# Substitutions in a minibinder for an archaeal elongation factor-like protein

The target was the translation elongation factor-like protein from Candidatus Diapherotrites archaeon.

Target sequence: MDTENVVVEVGEVYNIKGIGIVIGAKIINGVLKPSMKASINGKNAIVRIIEDRGLKLLQARTGENVAVNLYGIERQDIQKGSQIEFT

Starting minibinder: SKADEEGAEADKRELISLLRELAKKDPDAHKELHSLFVENYAMLAAHAPKADKKMIIQIFRILFRTLIERVQAILNQ

Structure prediction before any mutation:
Amino acid sequence: MDTENVVVEVGEVYNIKGIGIVIGAKIINGVLKPSMKASINGKNAIVRIIEDRGLKLLQARTGENVAVNLYGIERQDIQKGSQIEFT
Amino acid sequence: SKADEEGAEADKRELISLLRELAKKDPDAHKELHSLFVENYAMLAAHAPKADKKMIIQIFRILFRTLIERVQAILNQ
Repeated sequence: MDTENVVVEVGEVYNIKGIGIVIGAKIINGVLKPSMKASINGKNAIVRIIEDRGLKLLQARTGENVAVNLYGIERQDIQKGSQIEFT
Repeated sequence: SKADEEGAEADKRELISLLRELAKKDPDAHKELHSLFVENYAMLAAHAPKADKKMIIQIFRILFRTLIERVQAILNQ
């Protein structure tokens, strides 16, 4: 049950003007993939790009630290240190 | 890593070269995209001493590659 949930711990949060929100993300549980969604502050945060070492990734697994570009939220909706569940 | 830093620097140089081409063909788009480059670069550079080095390099690369794609799209119109 818990291994089916995708949980990400939010590191630094960057508001890249003209591009959107990019977070440093540690995958705590499960496998994060593009197009997955999280409900944050009543909004749908959608994973646009997952990147590591200059490569766009098809997924990020538990234990990995990656950069994640999120669509659909604003900087004030997300906090460093929080955990986010994606589906 | 050293390779990640070199890759980011290469992306930056490619972006700068493409922005020079854009300035010749579409000065208004150049002004907009150059401003996004400069403003975001400055923000990231100011944060970099406090940031995880691996992560901040990845963020720089997202910035450079996204802008490269946007400039290329305009140049191909």

All structures and statements about binding here come from computation, not from experiment.

## R70→V

The first mutant put valine at binder position 70, on helix 3, where arginine hydrogen-bonded to the backbone of target G18. The substitution was expected to reduce affinity. Valine made no lasting contact, probably because it was too short to reach that loop, and the starting sequence remained the working design.

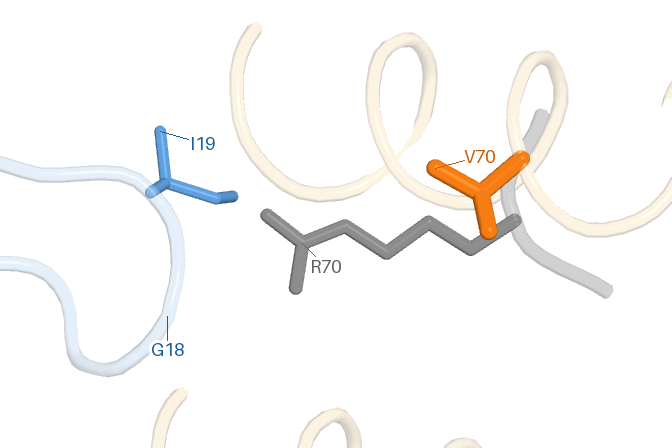
R70→V near target G18 and I19, with the old side chain gray, the new one orange and target residues blue. Here and below, any dashes link polar atoms that lie close in one sampled model; the text goes by what most predictions agree on, which may be fewer bonds.

## I59→F

Also on helix 3, I59 lay against the target's strand residues Y14 and V22. Phenylalanine here left predicted affinity about the same. The ring kept both partners and added target E12, I23 and A67, but the broader footprint brought no evident advantage, so isoleucine stayed.

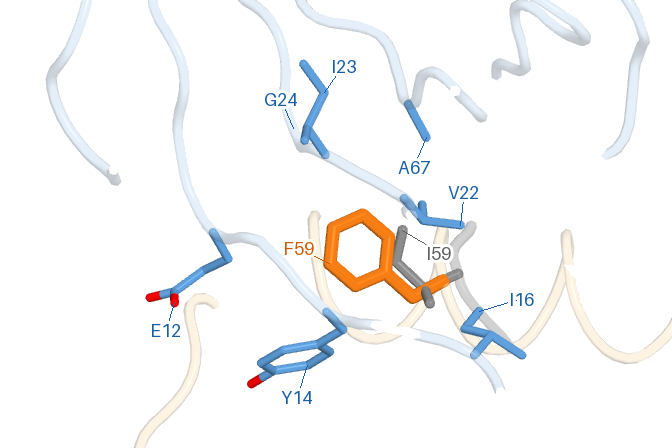
I59→F with target E12, Y14, V22, I23 and A67.

## L36→A

L36, on binder helix 2, rested on the target loop at K17 and G18. Trimming it to alanine was expected to reduce affinity. Both contacts disappeared, suggesting that a methyl group could not replace leucine's nonpolar cover over the loop.

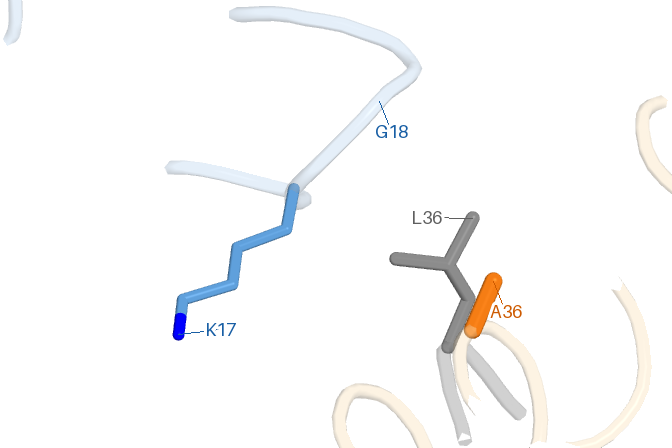
L36→A beside target K17 and G18.

## R70→F

Phenylalanine next replaced the arginine that bonded to the target's G18 backbone. No appreciable change in affinity was predicted. The ring only grazed target G18 and I19, while binder E39 gained packing against target K17. Apparently the hydrogen bond was dispensable when a large side chain stood there.

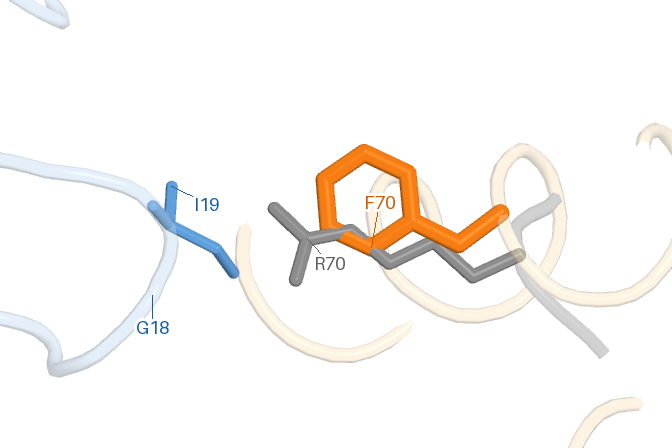
R70→F near target G18 and I19.

## R70→K

Lysine kept the positive charge of R70, the binder's link to target G18, and was expected to leave affinity essentially unchanged. It brushed G18 without a hydrogen bond, again suggesting that reach mattered more than the bond. The working design kept arginine.

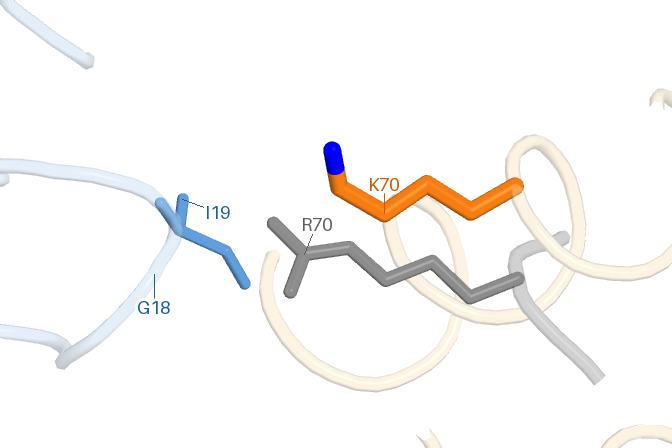
R70→K near target G18 and I19.

## Q58→N

Q58, on helix 3, hydrogen-bonded to target D52. Shortening it by one methylene to asparagine was expected to enhance affinity. N58 kept that bond, packed against D52 and added a hydrogen bond to the backbone of target R53; binder I62 also picked up target A67. The shorter amide seemed better placed for this polar loop, and the mutant became the working design.

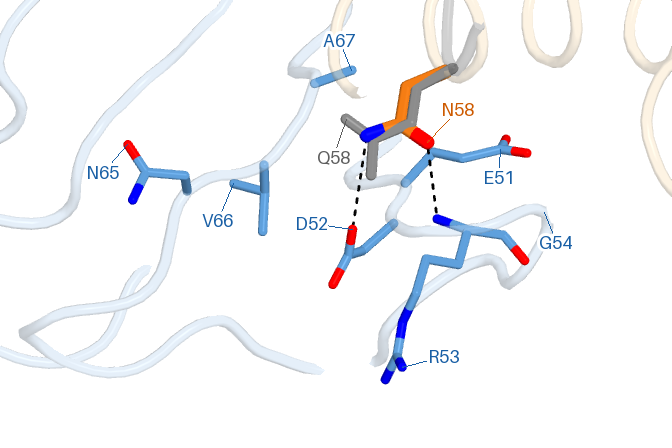
Q58→N with target D52, R53, G54 and A67.

## K54→R

Binder K54, early in helix 3, formed a salt bridge with target D52 and a hydrogen bond to the backbone of target N65. With arginine, expected affinity held steady. The salt bridge survived, the N65 bond went, and new packing on target R53 brought like charges together. These effects may have cancelled, and lysine was retained.

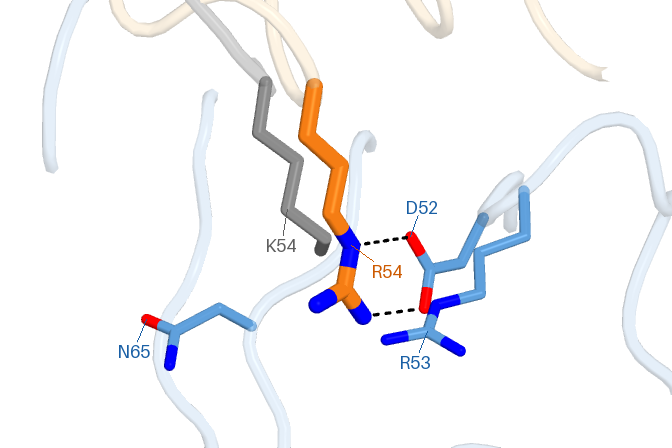
K54→R with target D52, R53 and N65.

## L36→F

This mutant enlarged the leucine covering target K17 and G18 to phenylalanine, a change expected to reduce affinity. The ring found no stable contact. Binder R61 gained packing on target R53, but binder I62 lost target A67. Taken with alanine, this suggested that the loop needed leucine's particular shape.

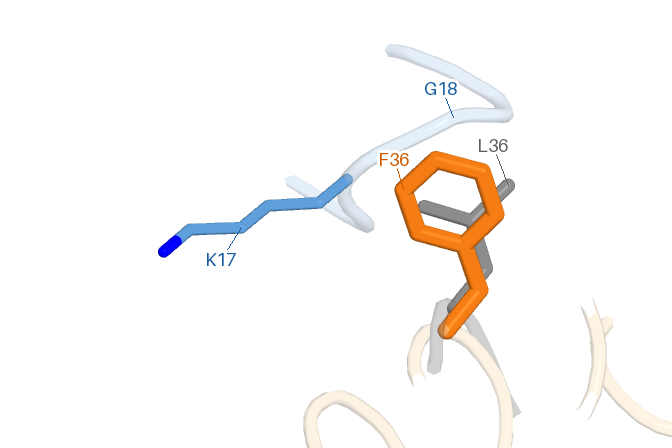
L36→F beside target K17 and G18.

## I56→W

I56, on helix 3, was one of several binder residues gathered around target Y14. Tryptophan in its place was expected to reduce affinity. The indole hardly met Y14, and binder H47 lost its own contact with the tyrosine, so the extra bulk probably disturbed the cluster.

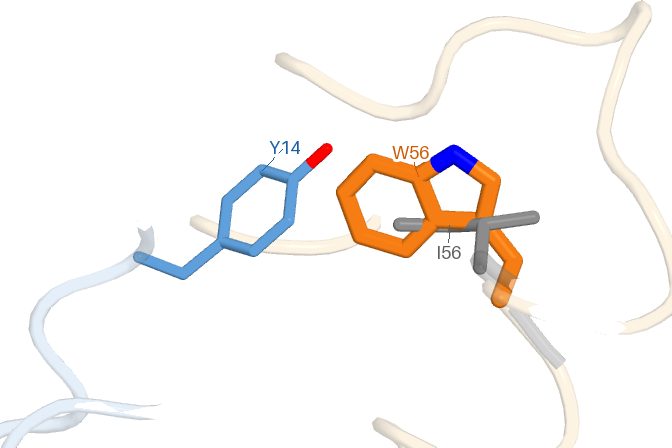
I56→W beside target Y14.

## N40→V

On helix 2, N40 packed against target I16 and K17 and hydrogen-bonded to the K17 backbone. Valine was expected to reduce affinity sharply. It kept the packing, and binder L63 settled onto target I19, but the hydrogen bond was gone. A small, neutral amide presumably suited this stretch of backbone in ways a branched hydrocarbon could not.

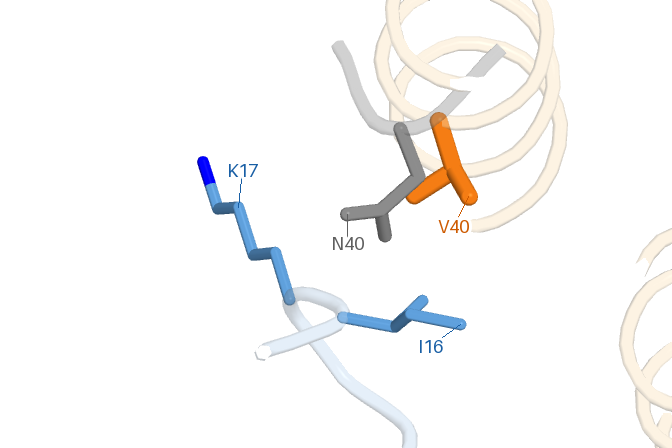
N40→V with target I16 and K17.

## R70→Y

Tyrosine was then tried in place of R70 and its bond to target G18. Predicted affinity scarcely moved. Y70 made a hydrogen bond to the same backbone, consistent with another long side chain serving equally well, and it was not carried forward.

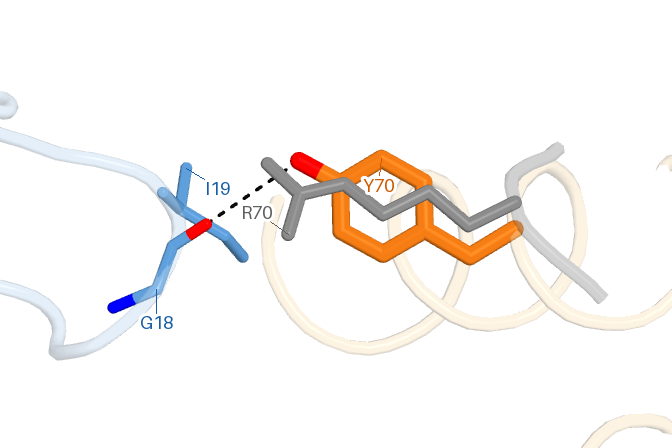
R70→Y near target G18 and I19.

## E39→R

E39, on helix 2, formed a salt bridge with target K17. Reversing its charge with arginine was expected to reduce affinity. R39 still lay against the lysine, but attraction had given way to a pair of neighbouring positive charges, the likely source of the penalty.

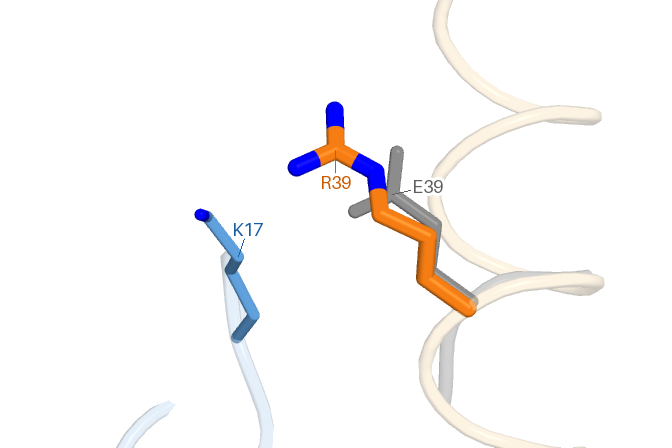
E39→R facing target K17.

## L63→W

L63, on helix 3, only lightly touched target I16 and I19. A large reduction in affinity was expected when it became tryptophan. Yet W63 packed on both isoleucines, and binder I62 gained target I49. The contacts did not explain the loss, though so large a ring may have strained the fit.

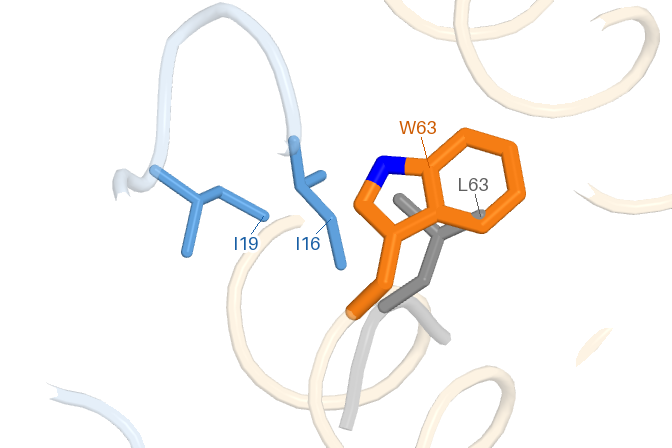
L63→W with target I16 and I19.

## N40→E

Glutamate replaced the asparagine that lay on target I16 and K17 and bonded to the K17 backbone. This substitution was expected to reduce affinity greatly. E40 kept all those contacts, with only the packing of binder I62 on target A67 lost. A hydrogen bond alone was evidently insufficient; the added length or a partly buried charge may have been costly.

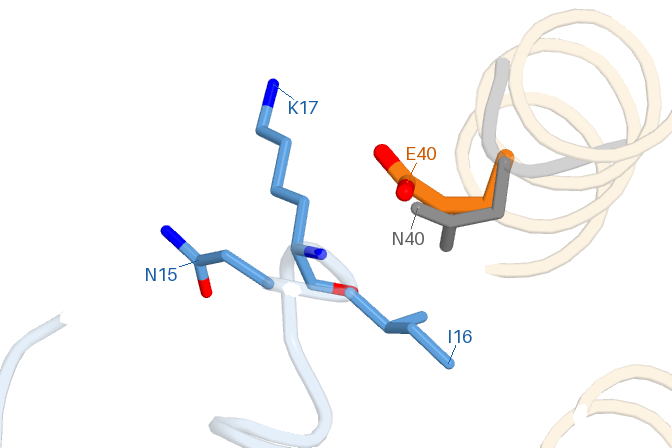
N40→E with target N15, I16 and K17.

## R70→N

Asparagine offered a short polar group where R70 had reached the target's G18 backbone. It was expected to reduce affinity. N70 had no persistent partner, and binder I62 slipped off target A67. Like valine, it seemed too short for a position where all the longer residues tried were tolerated.

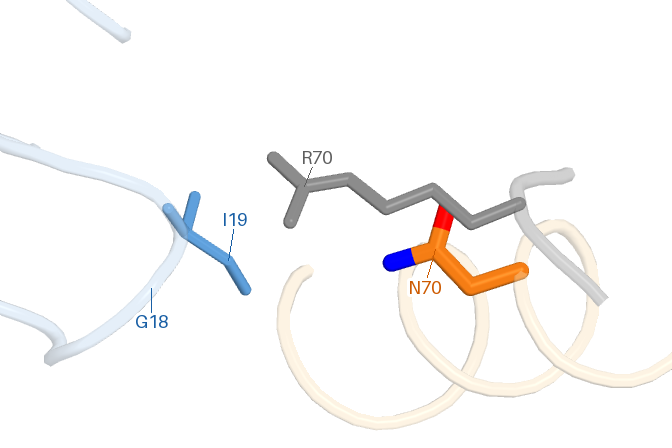
N→70's replacement of arginine, R70→N, near target G18 and I19.

## I62→F

I62, midway along helix 3, packed on target V22, E51 and A67. Phenylalanine was expected to enhance affinity. F62 contacted target I19, V22, I49, E51 and N69, with a backbone hydrogen bond to E51, and binder R61 gained packing on target R53.

Some packing was lost: binder M55 on target A67, binder N58 on target D52, and binder I59 on target V22. The ring probably compensated by filling a broad, partly hydrophobic patch on the strands. It joined N58 in the working design.

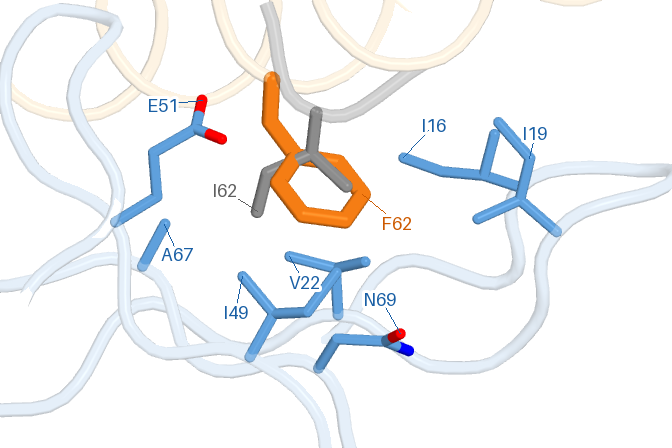
I62→F among target I19, V22, I49, E51, A67 and N69.

## M55→Q

M55, near the start of helix 3, lay on target G24, N65 and V66. Glutamine, similar in length but polar, was expected to enhance affinity. Q55 hydrogen-bonded to target N65 and the backbone of target E12, and packed on E12 and G24.

Binder loop residues A51 and D52 also met target E12, D52 adding a backbone hydrogen bond, while binder E39 lost packing on target K17. The amide likely satisfied polar groups that methionine could only cover. Q55 entered the working design.

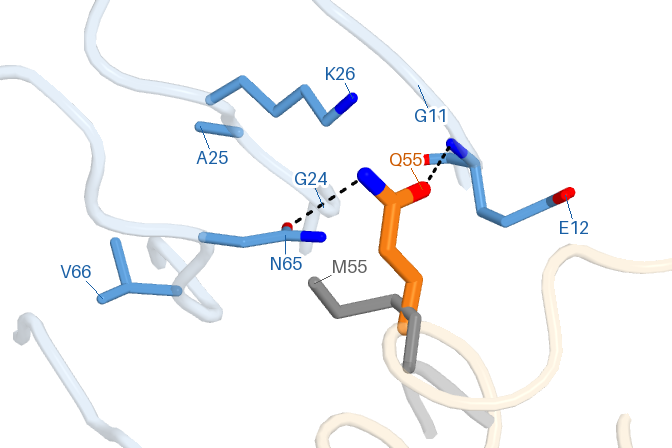
M55→Q with target E12, G24, N65 and V66.

## L63→I

Isoleucine replaced the leucine that skimmed target I16 and I19, and affinity was expected to stay much as it was. I63 packed on I16, while binder E39 and F62 gained packing on target K17 and I19, respectively. An isomer apparently fitted where tryptophan had not, but leucine was kept.

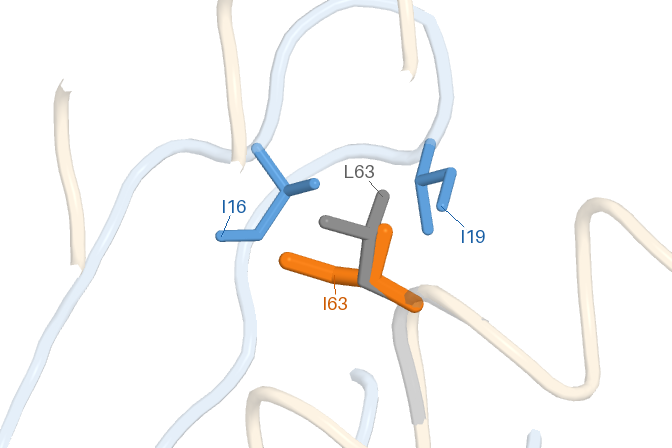
L63→I with target I16 and I19.

## The resulting design

The best design carried Q58→N, I62→F and M55→Q, all on helix 3. Its interface was modelled with confidence, and together the substitutions were expected to enhance affinity greatly over the start.

Final minibinder: SKADEEGAEADKRELISLLRELAKKDPDAHKELHSLFVENYAMLAAHAPKADKKQIINIFRFLFRTLIERVQAILNQ

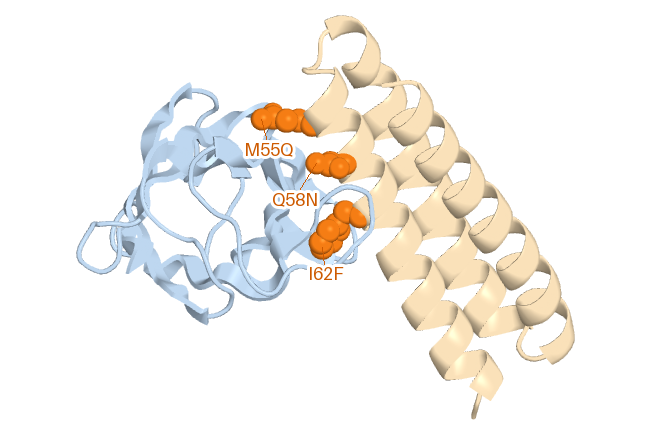
The final complex, with the target pale blue, the binder pale orange and the substituted side chains as orange spheres.

## What the target wanted from a binder

At the target's I16–G18 segment, the predictions favored leucine at binder position 36, a small neutral amide at 40 and an acid at 39 opposite target K17. Position 70 accepted long or aromatic side chains, with or without a hydrogen bond.

Across the strands, they favored an aromatic ring at binder position 62, over target V22 and I49. Isoleucine served at 56 against target Y14, isoleucine or phenylalanine at 59, and leucine or isoleucine at 63. The polar margins preferred well-placed amides: glutamine at 55 for target E12 and N65, and asparagine at 58 for target D52 and R53. Either lysine or arginine at 54 paired with target D52.

The predictions argued against tryptophan at binder positions 56 and 63, valine or glutamate at 40, alanine or phenylalanine at 36, a positive charge at 39, and short side chains at 70. Additional contacts alone did not reliably raise predicted affinity; the favored side chains matched both the space available and the polarity of the target surface.